# Mutating a minibinder against a Bacillaceae phage head-tail adapter protein

The starting design is a 76-residue minibinder that lays its second and third helices against a phage head-tail adapter protein from Bacillaceae.

Target: MLYRDVLFLITPGEEQQNEDGYPIPGSDQPEKKQVFVNKKDVKSSEFYFAAQAGEKLEQMFELFSFDYNGQPQVEYQGKMYDVYRTYDKGEKIELVCKRYVP

Starting binder: DEEEEEELEKEIAKILKNFNKEELERLMEILQRKMIEYYKEENGKDEESKKAFRILYRIAFLTYRRLRELEAEEEQ

Modelled complex:
Amino acid sequence: MLYRDVLFLITPGEEQQNEDGYPIPGSDQPEKKQVFVNKKDVKSSEFYFAAQAGEKLEQMFELFSFDYNGQPQVEYQGKMYDVYRTYDKGEKIELVCKRYVP
Amino acid sequence: DEEEEEELEKEIAKILKNFNKEELERLMEILQRKMIEYYKEENGKDEESKKAFRILYRIAFLTYRRLRELEAEEEQ
Repeated sequence: MLYRDVLFLITPGEEQQNEDGYPIPGSDQPEKKQVFVNKKDVKSSEFYFAAQAGEKLEQMFELFSFDYNGQPQVEYQGKMYDVYRTYDKGEKIELVCKRYVP
Repeated sequence: DEEEEEELEKEIAKILKNFNKEELERLMEILQRKMIEYYKEENGKDEESKKAFRILYRIAFLTYRRLRELEAEEEQ
């Protein structure tokens, strides 16, 4: 199984505080992990189901299961996505993503 | 040493410039198959396999980077 593309799996940063209640500098930085993927299209049925719930699915990615640790966001070609759903297929996993809207 | 690793990666990248696209694609397939092989051995808790997996992963990204450079030149 050969993956020909890459993206970043993102764990958003969360501000940490020291013992005195002050923010620790830099503790809010996101964690990025670059991994190999193949880009896949979202199936029509899944697209329409999510749209009925107010979600616009945009992209699906397939990657090695050993690379995915539950990261909630993906950066692909400079664009941010939220992971909407995952399908674990054993040695590979598919991430169904929606566009991140701040 | 991070600085020493960066210099080694630069040297590997220079070597990869002498590979054509077909050779880089074959190398990438081999690297990804070996990554899977060494990951399966990692479940056996062998430190040599963990190191090999990490190294193969880095070489695969350098190979990918060079492939993207060649593909961008073809789009000219």

On binder helix 2, Gln32 hydrogen-bonds to the backbone of target Tyr3, while Met28, Ile36 and Tyr39 meet target Phe36, Phe64 and Phe66, respectively. Binder Glu25 and Lys40 form salt bridges with target Arg4 and Glu91. On helix 3, Tyr57, Ala60, Phe61 and Tyr64 gather around target Phe36.

All structures and binding changes here come from computer prediction, with nothing measured at the bench. Each mutant is built on and compared with the best design so far, called the reference.

## Y57F

Binder Tyr57 lies against target Phe36 and Asp67 and hydrogen-bonds to the latter. Phenylalanine brings a large predicted loss, with no reliable bound arrangement. Only the hydroxyl is removed, so its hydrogen bonding is probably important.

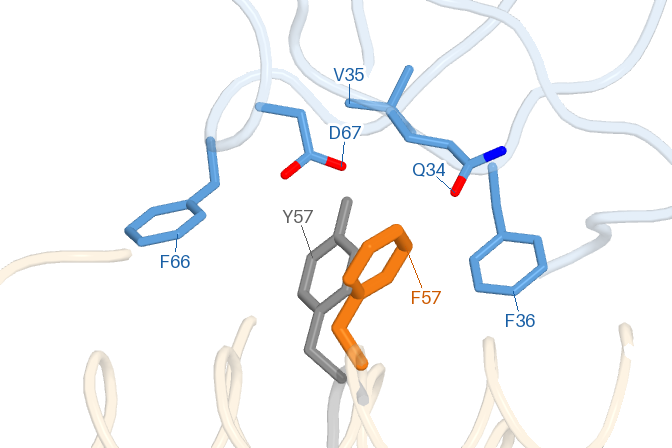
Y57F near target Phe36, Phe66 and Asp67, with the old side chain gray, the new one orange and target residues blue. Here and below, any dashes link polar atoms that lie close in one sampled model; only those that persist from model to model count as bonds in the text.

## Y39L and F61Y

Binder Tyr39 touches target Phe66, and Phe61 covers the target's strand residues Val6, Gln34, Val35 and Phe36. The predicted loss is large, and the binder's placement becomes uncertain. Either losing a ring at 39 or adding a hydroxyl to a mostly nonpolar contact at 61 could be responsible.

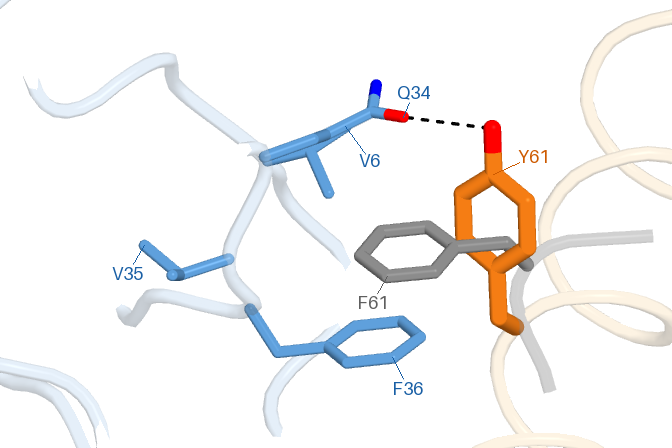
F61Y beside target Val6, Gln34, Val35 and Phe36.

## Q32E and A60S

Binder Gln32 rests on target Leu2 while bonding to the Tyr3 backbone, and Ala60 sits against target Phe36. Together the mutations give a predicted loss.

Glu32 touches target Tyr3 and Phe64 and forms a salt bridge with Lys92, but the backbone bond is gone. Ser60 still meets Phe36. The charge pair may be poor compensation for glutamine's hydrogen-bond donor, though serine's polarity could also hurt.

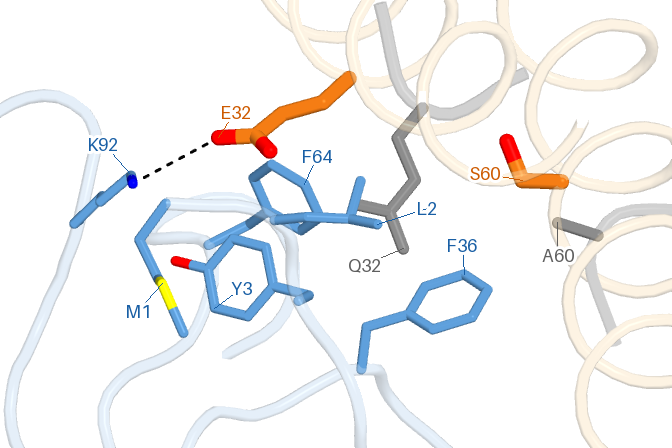
Q32E and A60S among target Leu2, Tyr3, Phe36, Phe64 and Lys92.

## M28I and A60V

Binder Met28 and Ala60 approach target Phe36 from different helices. A large predicted loss follows, leaving no trustworthy complex. Both replacements branch close to the backbone, which could crowd that ring or weaken the helices.

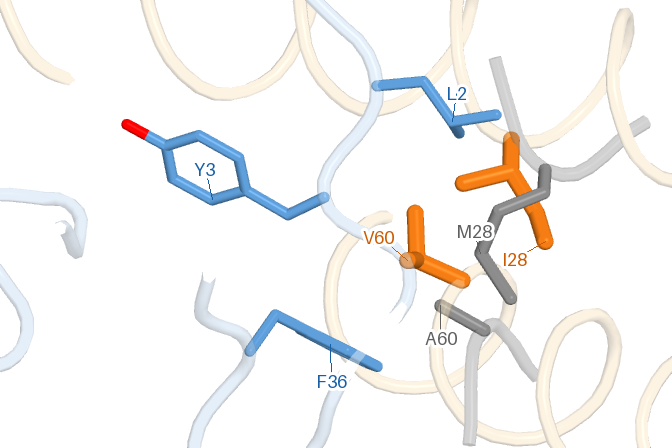
M28I and A60V with target Leu2, Tyr3 and Phe36.

## I36L

Binder Ile36, on helix 2, contacts target Phe64. Leucine yields a predicted gain and joins the reference.

Leu36 reaches target Phe66 and Glu91, and binder Lys40 now nestles against Glu91 too. Moving the branch outward probably improves the fit, and leucine generally suits helices better.

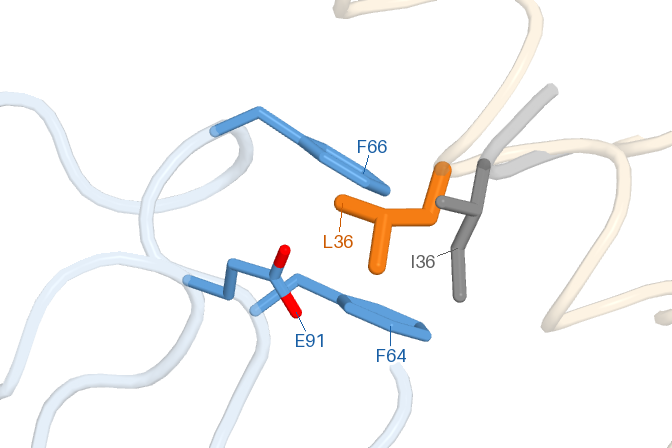
I36L beside target Phe64, Phe66 and Glu91.

## Q32A and F61L

In this reference, binder Gln32 touches target Leu2, Tyr3 and Phe64 and keeps its backbone bond, while Phe61 meets target Gln34 and Phe36. Shrinking both causes a large predicted loss, with no dependable placement. Alanine cannot replace the amide's bond, a plausible cause, although the two effects are not separated.

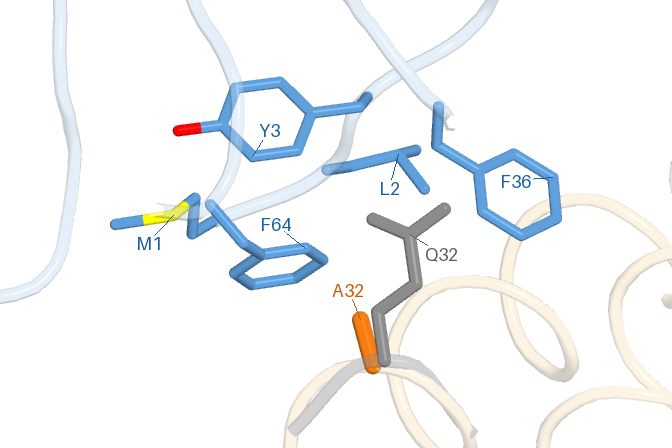
Q32A laid onto the earlier design's pose, near target Leu2, Tyr3 and Phe64.

## Q32D and F53I

Binder Gln32 holds the target's Tyr3 backbone, and Phe53 on helix 3 leans on target Phe66. The result is a predicted loss.

Asp32 touches Tyr3 and Phe64 without the hydrogen bond. Ile53 keeps contact with Phe66, but binder Leu36 loses it. Binder Tyr57 gains a bond to the target's Phe36 backbone, apparently too little to compensate.

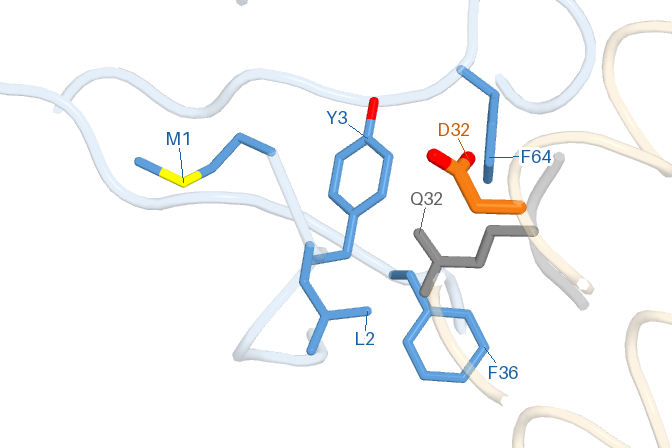
Q32D near target Leu2, Tyr3 and Phe64.

## Q32R

Here binder Gln32 changes alone, in its niche among target Leu2, Tyr3 and Phe64. Arginine produces a large predicted loss and no credible docking. It can donate hydrogen bonds, so the site probably also depends on glutamine's length or neutrality.

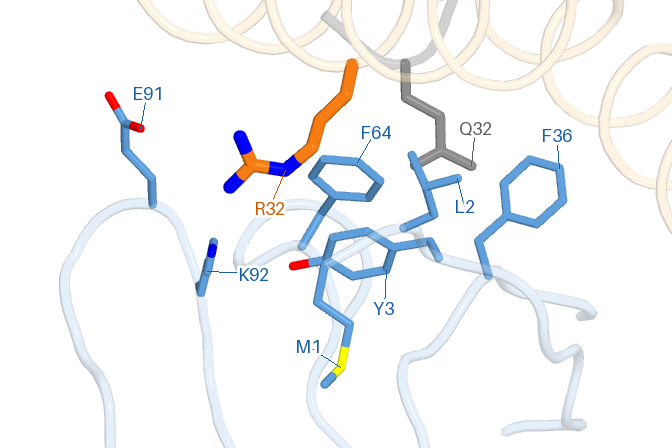
Q32R with target Leu2, Tyr3, Phe64, Glu91 and Lys92.

## R26S and K40R

On helix 2, binder Arg26 has no lasting target contact, while Lys40 lies against and pairs with Glu91 in a target loop. This mutant shows a predicted gain, and both mutations carry forward.

Arg40 keeps the salt bridge, Ser26 stays off the target, and binder Met35 picks up target Phe66. Arginine may pair more favorably with the carboxylate, but an indirect effect of Ser26 cannot be excluded.

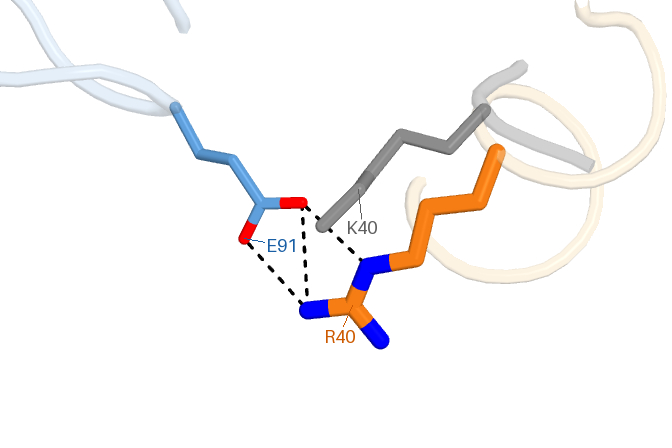
K40R beside target Glu91.

## M35R and F61Y

Binder Met35 now touches target Phe66, and Phe61 covers the strand patch around Val6 and Phe36. The pair incurs a large predicted loss, with no clear binding mode. Both mutants containing F61Y have fared badly, making its hydroxyl suspect, though a charge beside Phe66 could also be costly at 35.

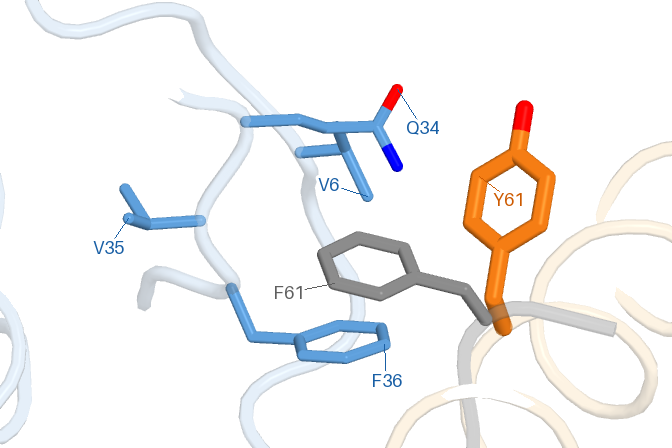
F61Y against target Val6, Gln34, Val35 and Phe36.

## Q32E and Y39F

Binder Gln32 bonds to the target's Tyr3 backbone, and Tyr39 rests on target Phe66. A large loss is predicted, and the complex is too uncertain to read. Losing the amide donor again seems likely to matter, but the missing hydroxyl at 39 may contribute.

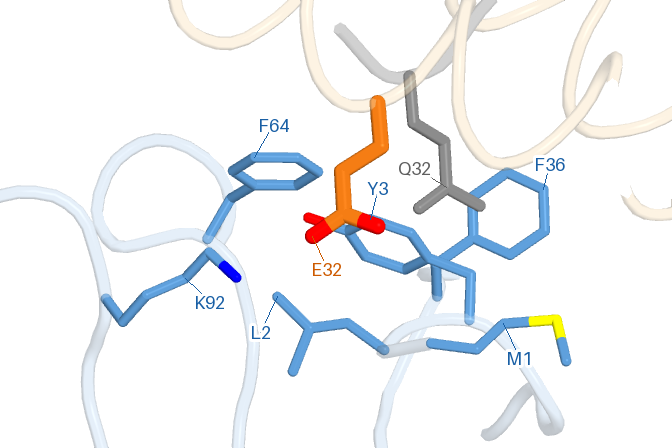
Q32E near target Leu2, Tyr3, Phe64 and Lys92.

## Y39W

Binder Tyr39, next to target Phe66, receives a bigger ring. Predicted binding is essentially unchanged, so the reference keeps tyrosine. Trp39 makes the same contact, suggesting room for a larger aromatic but no reward for it.

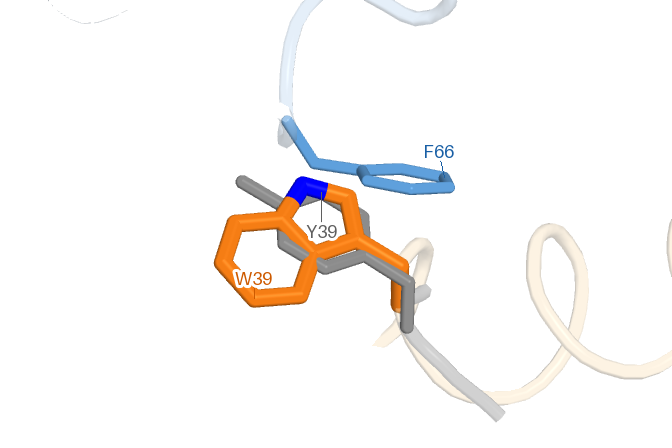
Y39W beside target Phe66.

## Q32V

Valine replaces binder Gln32 against target Leu2, Tyr3 and Phe64. This alone gives a large predicted loss, without a convincing bound structure. A short, branched hydrocarbon presumably supplies neither the reach nor the hydrogen bond.

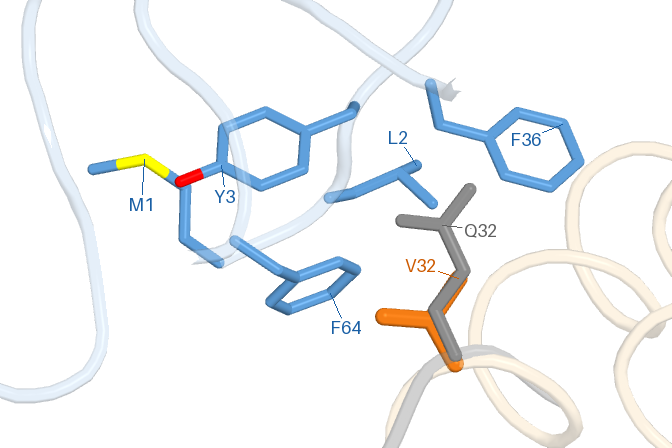
Q32V laid onto the earlier design's pose, with target Leu2, Tyr3 and Phe64.

## Q32L and Y57V

Binder Gln32 and Tyr57 hydrogen-bond to the target's Tyr3 backbone and Asp67, respectively. Replacing both leads to a large predicted loss and an unresolved placement. Neither new side chain can make those bonds, which fits the earlier single mutations at both positions.

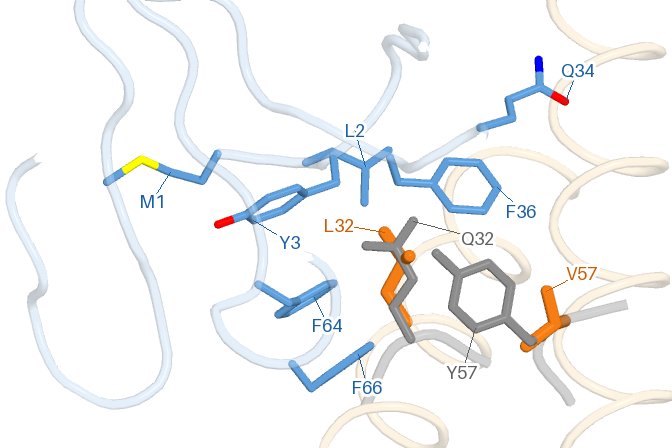
Q32L and Y57V among target Tyr3, Phe36, Phe64 and Phe66.

## F53L and Y64Q

Binder Phe53 touches target Phe66, while Tyr64 spreads over target Asp5, Val6 and Phe36. This mutant comes out as a predicted loss.

Leu53 makes no persistent contact. Gln64 keeps Phe36 and bonds to the target's Arg4 backbone, but gives up Asp5 and Val6, and binder Phe61 loses target Val35. Reduced packing probably outweighs the new bond.

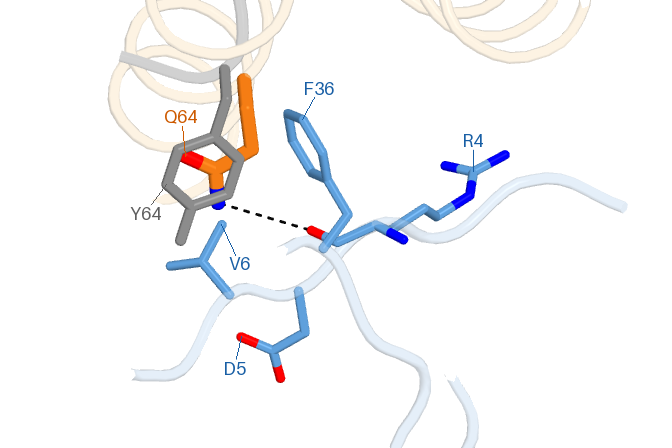
Y64Q with target Arg4, Asp5, Val6 and Phe36.

## F53R and F61M

Binder Phe53 sits on target Phe66, and Phe61 on target Val6, Gln34, Val35 and Phe36. The outcome is a predicted gain, and both mutations enter the reference.

Arg53 and Met61 retain those partners. Elsewhere, binder Gln32 adds a bond to the target's Leu2 backbone, Glu25 reaches target Met1, and Met35 shifts to target Phe64, while Met35 and Leu36 both leave Phe66. Long, flexible side chains may let the helices settle better, though neither mutation can be credited alone.

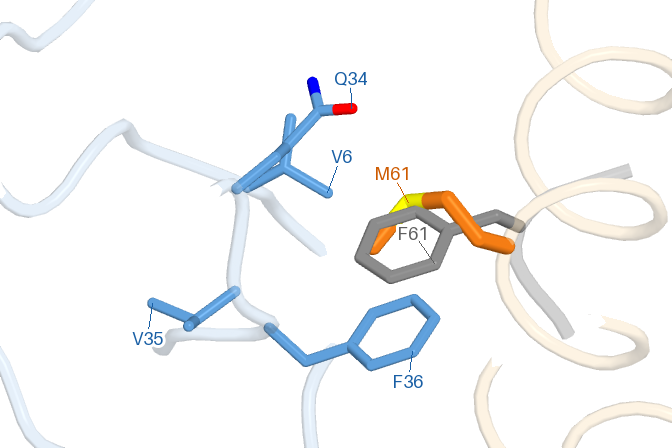
F61M against target Val6, Gln34, Val35 and Phe36.

## L56A and Y64W

On helix 3, binder Leu56 has no regular target partner, and Tyr64 covers target Asp5, Val6 and Phe36. The prediction stays about level, and neither mutation is kept.

Trp64 retains Val6 and Phe36 and bonds to the target's Arg4 backbone. Binder Arg65 gains a bond to target Gln34, while Tyr57 loses target Phe64. These exchanges may roughly cancel.

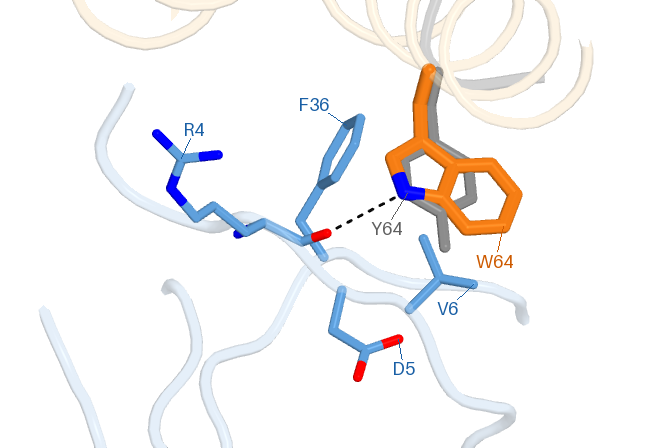
Y64W beside target Arg4, Asp5, Val6 and Phe36.

## L36K

Binder Leu36 now sits among target Leu2, Phe64 and Glu91. Lysine results in a predicted loss. It forms a salt bridge with Glu91 but abandons Leu2 and Phe64. With binder Arg40 already paired to Glu91 in the reference, nonpolar packing is probably worth more than a second charge.

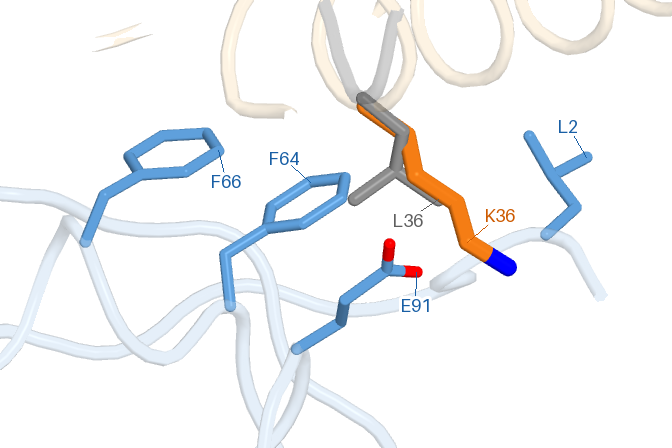
L36K among target Leu2, Phe64, Phe66 and Glu91.

## M61L and Y64W

Binder Met61 and Tyr64 share the strand surface around target Val6 and Phe36. Neither a clear gain nor a loss is predicted, so the reference stands.

Leu61 touches only target Gln34 and Phe36, while Trp64 again bonds to the Arg4 backbone. Leucine appears tolerable here, which points toward Q32A as the main problem in the earlier mutant with F61L.

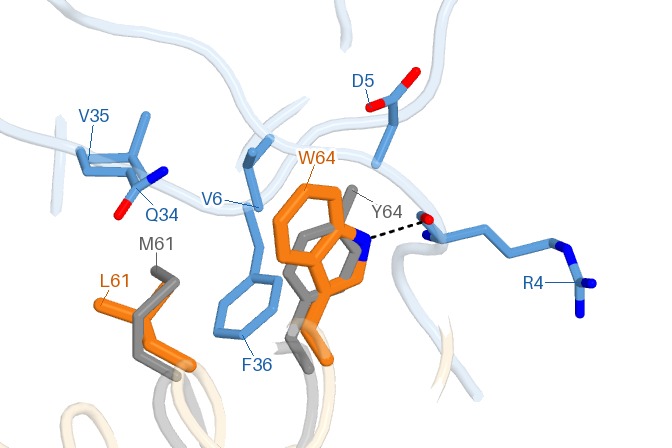
M61L and Y64W with target Arg4, Val6, Gln34 and Phe36.

## The final design and what the target wants

The best design carries R26S, I36L, K40R, F53R and F61M, a large predicted gain over the start.

Final binder: DEEEEEELEKEIAKILKNFNKEELESLMEILQRKMLEYYREENGKDEESKKARRILYRIAMLTYRRLRELEAEEEQ

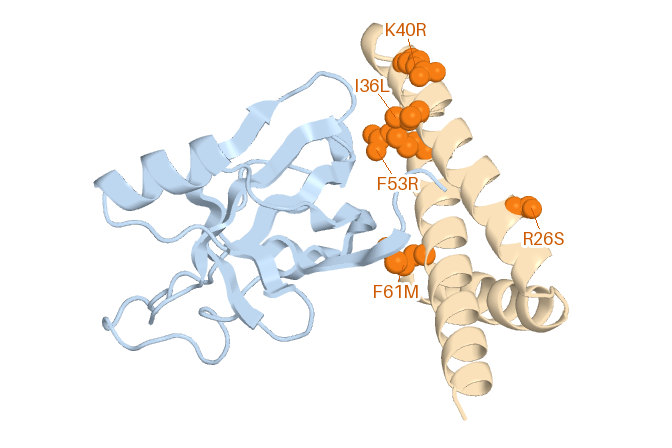
The final complex, with the target pale blue, the binder pale orange and side chains that differ from the start as orange spheres.

The predictions favor two polar anchors set within nonpolar packing. Binder Gln32 bonds to the backbone of target Leu2 and Tyr3, and every mutant replacing it loses ground. Binder Tyr57 bonds to target Asp67 and the Phe36 backbone, and appears to need its hydroxyl.

Around target Phe36, the favored binder residues are Met28, a small Ala60, a nonpolar side chain such as methionine at 61, and tyrosine or tryptophan at 64. Toward target Phe64, Phe66 and Glu91, they are Met35, Leu36, tyrosine or tryptophan at 39, and a positive charge at 40. Position 53 accepts arginine, at least alongside Met61.

The predictions argue against lysine at 36 and, less certainly because they come from double mutants, against tyrosine at 61, arginine at 35 and beta-branching at 28 and 60. Above all, they discourage giving up an anchor or established packing for a new salt bridge.